Interviewer: The target is a DUF7336 domain-containing protein from a viral metagenome, possibly just one domain of it: MAMVYLLVTGEYSDYSVKGVCSTKERAEALVKEYCELRVEEMELNGIPCPPKGYHCFCVGMRLSSGVVDYHERCDRGETPEFDVGPNRIVWTGFARDTRHAIKITNEKRIQELARRDLQGADKLEHF

The starting binder is a nanobody, numbered sequentially along its chain: EVQLVESGGGLVQAGGSLRLSCVASGITSGLNNAAWYRQPPGNERDWVATIKHNRKHYADSVKGRFTVSRDNAKNTLYLQMNSLEPEDTATYYCWDNKRKIWGQGTLVTVSS

Co-folded model of the target and the binder:
Amino acid sequence: MAMVYLLVTGEYSDYSVKGVCSTKERAEALVKEYCELRVEEMELNGIPCPPKGYHCFCVGMRLSSGVVDYHERCDRGETPEFDVGPNRIVWTGFARDTRHAIKITNEKRIQELARRDLQGADKLEHF
Amino acid sequence: EVQLVESGGGLVQAGGSLRLSCVASGITSGLNNAAWYRQPPGNERDWVATIKHNRKHYADSVKGRFTVSRDNAKNTLYLQMNSLEPEDTATYYCWDNKRKIWGQGTLVTVSS
Repeated sequence: MAMVYLLVTGEYSDYSVKGVCSTKERAEALVKEYCELRVEEMELNGIPCPPKGYHCFCVGMRLSSGVVDYHERCDRGETPEFDVGPNRIVWTGFARDTRHAIKITNEKRIQELARRDLQGADKLEHF
Repeated sequence: EVQLVESGGGLVQAGGSLRLSCVASGITSGLNNAAWYRQPPGNERDWVATIKHNRKHYADSVKGRFTVSRDNAKNTLYLQMNSLEPEDTATYYCWDNKRKIWGQGTLVTVSS
């Protein structure tokens, strides 16, 4: 896998990419010449790949019941994520098969229901 | 302030078509993760269709009849509804998942 070398400045809200180099030597030379630059390594085309035996899945599930309203393979280099809607969730991530993907999504559903229960308690306390 | 306004609802006979629009105001990044929901009379709000980046998903009850789309240059989400049935009668809402806001809804009535 090919690597690229980012020239960056700042942290947090001030983080900025100032350039990209194809070799570490070139990046390090530029860092010596410019104050506040540092080098970060990045895999070229570095979209997460599933582990061996895993595939990317996207699952939509109703929060209250756990009924799956869709599931599919999503082999377009999707980044794992978890979308929380008003009464459903969508999980995108790596799983071995559809059943495994649905199980993971249901675990996230249960975690979200628990979080909402705690969020209600937090509102009552009004920190 | 971000607001969503639906339009295009109305009375239509079974077998007919309608196109709903949802215009988002006060946004600069578009409607990249948005959805249509509907609330039939006396029932809970239920999912109809989602558009997330390049992916479109539909509830089984509307597959093949409804198409969701968007025009980010106009900050507008669309729902093309074909082969309408009386069971499609509902108030239709758009939902912006990024900003967690609803529109006010547009009523669709499908008569026999």

Where does it sit?

Designer: Against target strands bearing acidic D69, E72, E81 and D83, along with R62, Y70 and R88, and loops carrying E78 and G85 to N87. The nanobody uses both its CDR loops and its framework. All structures and binding changes here are computed by a structure prediction model, not measured.

Interviewer: Take W to I at position 95, in the binder's CDR3.

Designer: W95 rests on target G85 and P86. The mutation is expected to hurt, and no reliable pose emerges. Isoleucine probably cannot replace the broad ring lying against that proline.

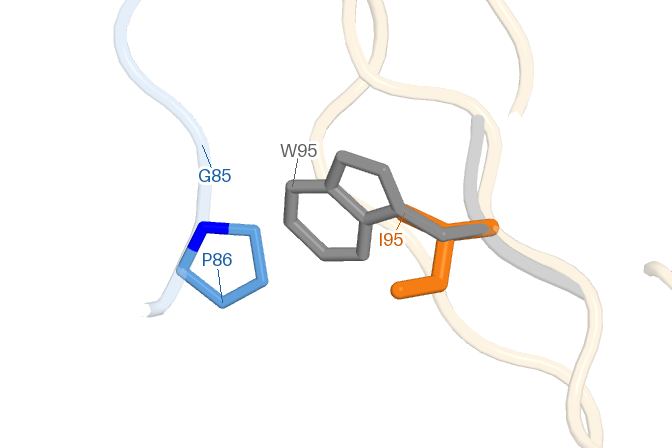
W to I at position 95 on the earlier pose, by target G85 and P86, with the old side chain gray, the new orange and target residues blue. In every panel, a dashed line is a polar contact in that particular model; the text follows the consensus of the predictions, so the two can differ.

Interviewer: What about T to V at position 50, K to G at 52, N to G at 97 and K to T at 100?

Designer: In CDR2, T50 grazes target R88, and K52 forms salt bridges with target E81 and D83. In CDR3, N97 brushes target D83 to G85, and K100 hydrogen-bonds to target V84's backbone. Together these should hurt, leaving the placement uncertain. Losing K52's charge is one plausible cause.

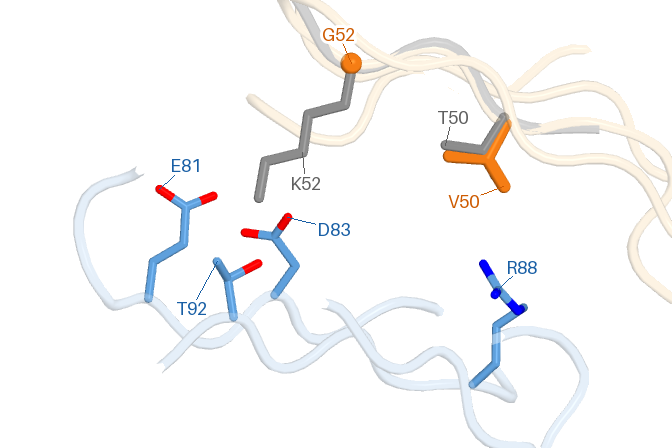
K to G at 52 and T to V at 50 on the earlier pose, near target E81, D83 and R88.

Interviewer: And T to N at position 50, H to W at 57, W to F at 95 and N to H at 97?

Designer: Besides the contacts described, CDR2's H57 lies against target Y70 and E72, hydrogen-bonding to the latter. This mutant is expected to hurt, with no dependable pose. Changing ring sizes at two contact points may spoil the fit.

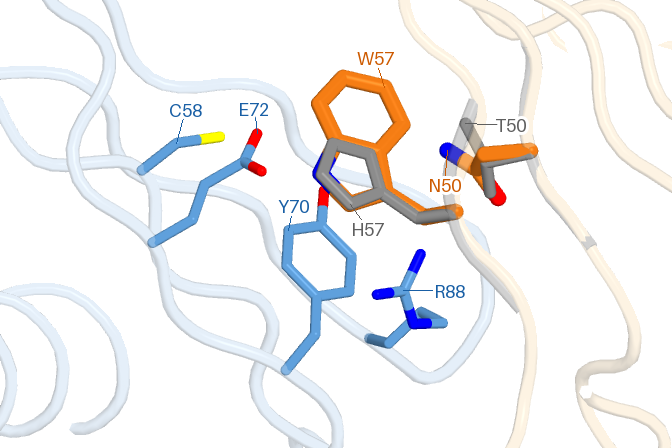
H to W at 57 and T to N at 50 on the earlier pose, near target Y70, E72 and R88.

Interviewer: Suppose R to K at position 55, H to G at 57, Y to R at 58 and N to F at 97.

Designer: CDR2's R55 pairs with target E78, H57 meets Y70 and E72, Y58 has no lasting contact, and N97 only light ones. I expect this to hurt. The model cannot settle the complex, perhaps because glycine leaves target Y70 uncovered.

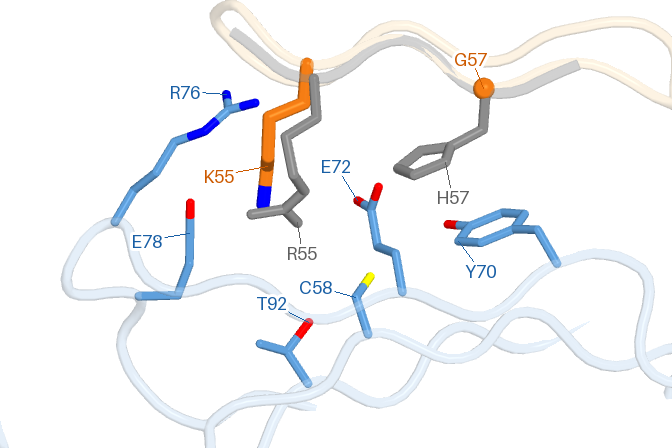
R to K at 55 and H to G at 57 on the earlier pose, near target Y70, E72 and E78.

Interviewer: How about R to K at position 55, H to Q at 57 and K to R at 98?

Designer: R55 and H57 hold target E78, Y70 and E72, while CDR3's K98 has no regular partner. The set is expected to help greatly and becomes the best design so far. K55 lightly touches target C58, Y70, E72, C74 and E78, Q57 lies on Y70, and R98 remains free. These looser contacts don't explain the gain.

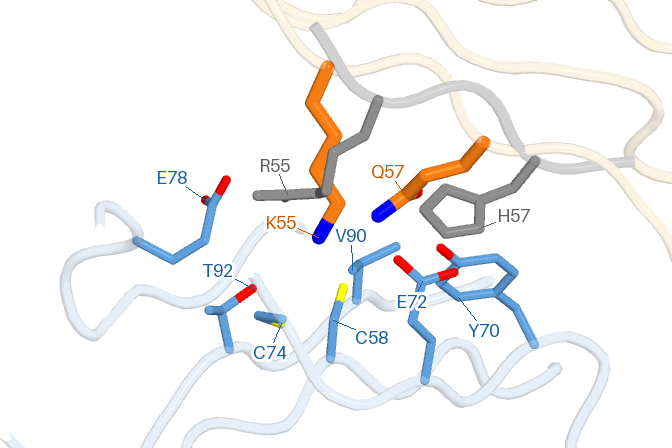
R to K at 55 and H to Q at 57, among target Y70, E72 and E78.

Interviewer: From there, A to P at position 59?

Designer: A59, in CDR2, just reaches target D69. Proline is expected to help, and we keep it. It touches D69 just as lightly, but binder R45 gains a backbone hydrogen bond to target R62. Proline may stiffen the backbone in a useful shape.

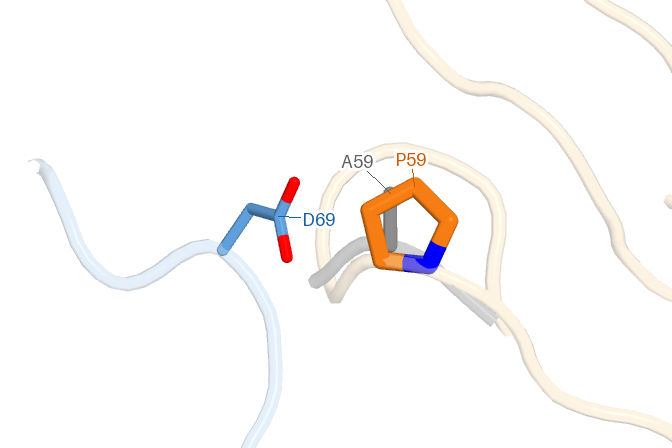
A to P at 59, beside target D69.

Interviewer: Consider K to L at position 52, N to G at 54, K to R at 55 and Q to H at 57.

Designer: K52 pairs with target E81 and D83, and K55 now pairs with E72 and E78. N54 has no stable contact, and Q57 covers target Y70. The prediction is that this hurts badly, yielding no trustworthy pose. Leucine between two acids is a likely contributor.

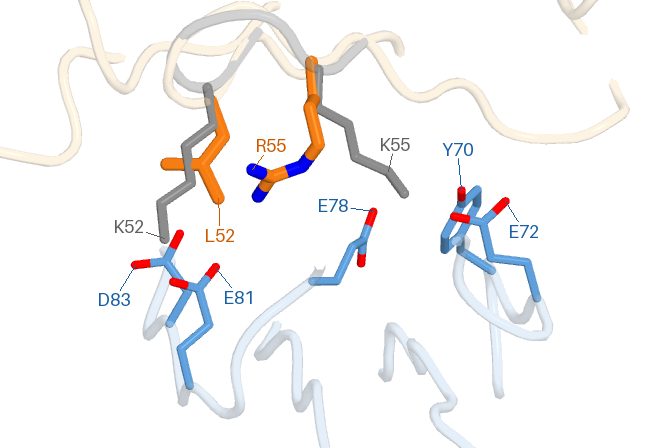
K to R at 55 and K to L at 52 on the earlier pose, near target E72, E78, E81 and D83.

Interviewer: What of H to G at position 53, K to R at 55, Q to H at 57 and P to A at 59?

Designer: CDR2's H53 has no consistent partner, K55 holds its two acids, and Q57 and P59 meet target Y70 and D69. This is expected to hurt considerably. R55 pairs with target E78 and hydrogen-bonds to T92, H57 bonds to Y70 and E72, and both press on C58. But the binder shifts, and its E44 and R45 lose target R62, which may outweigh those additions.

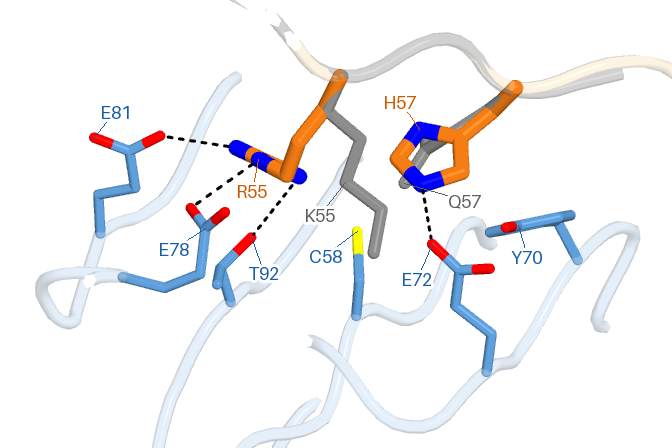
K to R at 55 and Q to H at 57, with the old binder on the new pose, near target C58, Y70, E72 and E78.

Interviewer: Then T to P at position 50, W to I at 95 and N to D at 97?

Designer: T50 skims target R88, W95 covers P86, and N97 now hydrogen-bonds to D83 and V84's backbone. Expect this to hurt a lot, with no convincing pose. I95 was already unfavorable alone, and D97 could repel target D83.

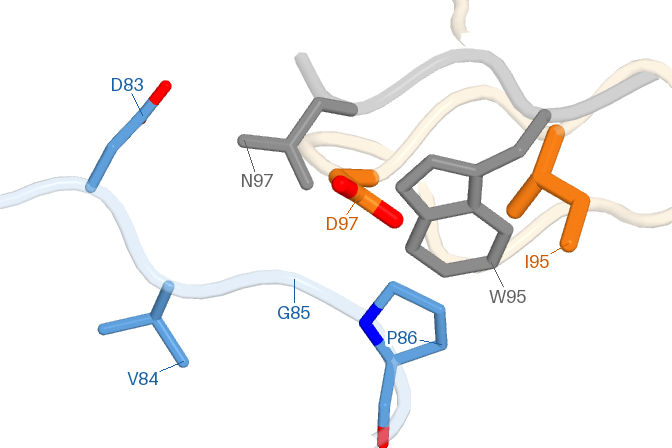
N to D at 97 and W to I at 95 on the earlier pose, by target D83 to P86.

Interviewer: And H to G at position 53, K to R at 55 and Q to H at 57?

Designer: Again H53 is free, K55 holds target E72 and E78, and Q57 meets Y70. The trio is expected to hurt. R55 pairs with target E72 and H57 bonds to Y70 and E72, but the pose moves and binder R45 loses target R62. The penalty is smaller than with A59 included, supporting proline there.

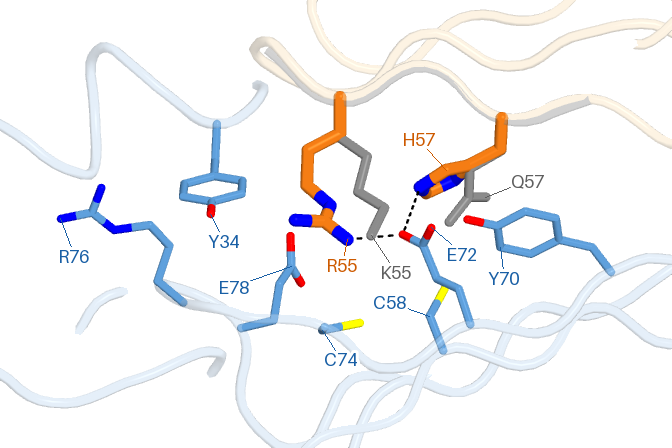
K to R at 55 and Q to H at 57, with the old binder on the new pose, near target Y70, E72, C74 and E78.

Interviewer: What does K to S at position 52 do alone?

Designer: K52 bridges target E81 and D83. Serine is predicted to hurt severely, and no firm pose remains. Short and neutral, it presumably leaves both acids without their positive partner.

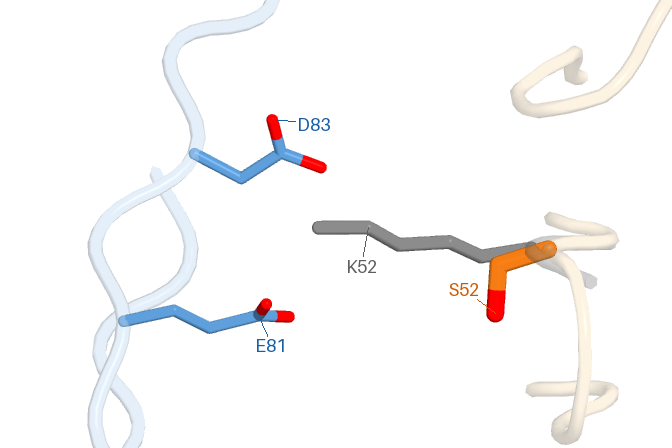
K to S at 52 on the earlier pose, facing target E81 and D83.

Interviewer: Take N to Y at position 32, A to V at 34, H to G at 53 and K to R at 100.

Designer: CDR1's N32 and A34, like H53, make no sustained contact, while K100 bonds to target V84's backbone. The combination is expected to help, giving a new best design so far. Only R100 engages the target, bonding to the backbones of V84 and G85 despite positive R116 nearby. Its branched tip may suit that loop, though the other mutations could contribute.

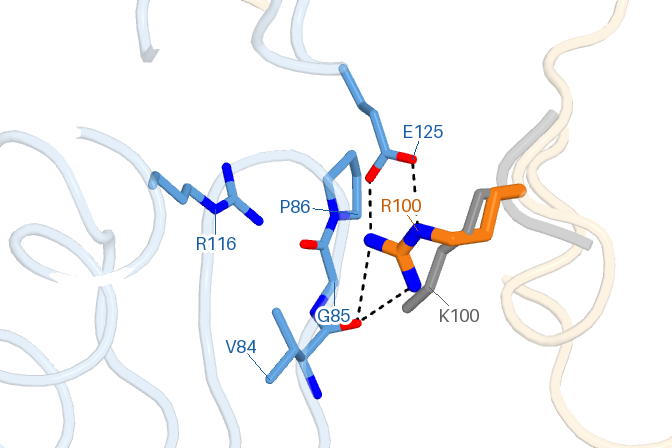
K to R at 100, near target V84, G85 and R116.

Interviewer: What about N to L at position 33, Y to D at 58 and P to I at 59?

Designer: CDR1's N33 hydrogen-bonds to target D83, while Y58 and P59 graze Y70 and D69. This should hurt substantially, and the placement becomes unreliable. Leucine cannot make that bond, and D58 adds negative charge near an acidic surface, so either may matter.

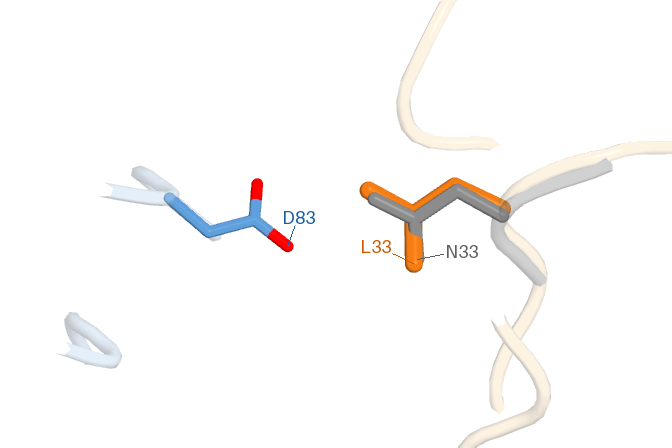
N to L at 33 on the earlier pose, beside target D83.

Interviewer: And R to L at position 100?

Designer: R100 bonds to target V84 and G85, close to R116. Leucine is expected to hurt. It keeps no steady contact, and the binder shifts. The backbone bonds seem worth more than relief from the like charge.

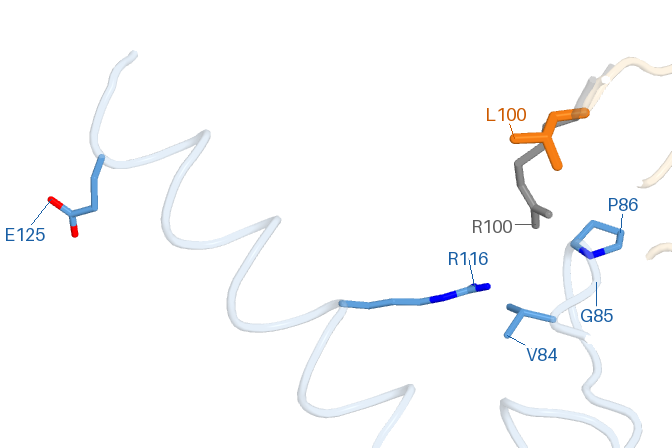
R to L at 100, near target V84, G85 and R116.

Interviewer: How does Q to E at position 57 fare?

Designer: Q57 lies on target Y70. The swap is expected to hurt. E57 still rests there with much the same shape, so its charge, near target D69 and E72, is the likely problem.

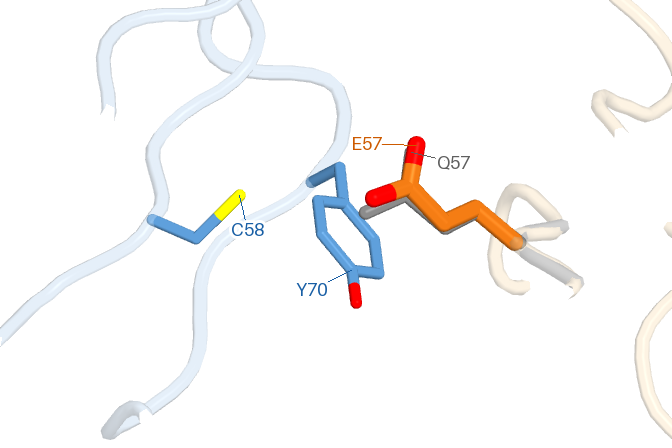
Q to E at 57, with the old binder on the new pose, by target C58 and Y70.

Interviewer: And K to R at position 52, K to S at 55, Q to G at 57 and Y to R at 58?

Designer: The lysines hold target E81, D83, E72 and E78, while Q57 and Y58 touch Y70. Together these are expected to hurt heavily, with no credible pose. S55 and G57 probably give up too much contact, so R52 cannot be judged separately.

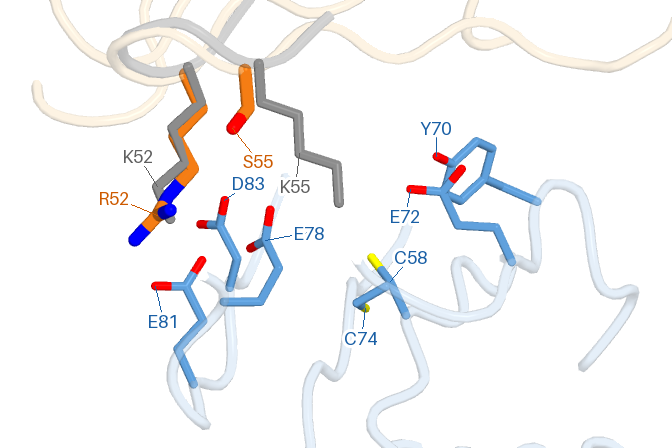
K to R at 52 and K to S at 55 on the earlier pose, near target E72, E78, E81 and D83.

Interviewer: Which design comes out best overall?

Designer: The one carrying Y32, V34, G53, K55, Q57, P59, R98 and R100. Its modelled interface is confident, and its predicted binding is far better than the starting design's: EVQLVESGGGLVQAGGSLRLSCVASGITSGLYNVAWYRQPPGNERDWVATIKGNKKQYPDSVKGRFTVSRDNAKNTLYLQMNSLEPEDTATYYCWDNRRRIWGQGTLVTVSS

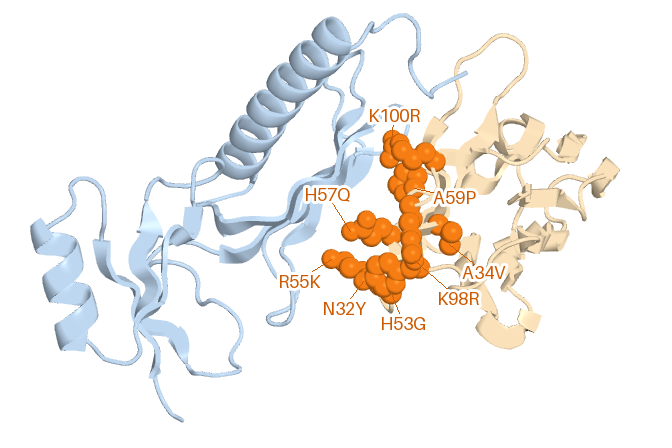
The final complex, target pale blue and binder pale orange, with changed side chains as orange spheres.

Interviewer: So what does this target want?

Designer: The predictions favor lysine at binder position 52 for target E81 and D83, and tryptophan at 95 over target P86. They favor hydrogen-bond donors for target D83 to G85, here N33, N97 and R100, and proline at 59. K55 facing target E72 and E78 and neutral Q57 on Y70 are favored together, though neither was introduced alone.

The framework also carries the interface: binder Y37, W47 and W102 supply aromatic packing, while E44, R45 and D46 hold target R62. The predictions argue against losing the charge at 52, putting an acid at 57, using aliphatic side chains at 95 or 100, and adding CDR2 contacts at the expense of the hold on target R62.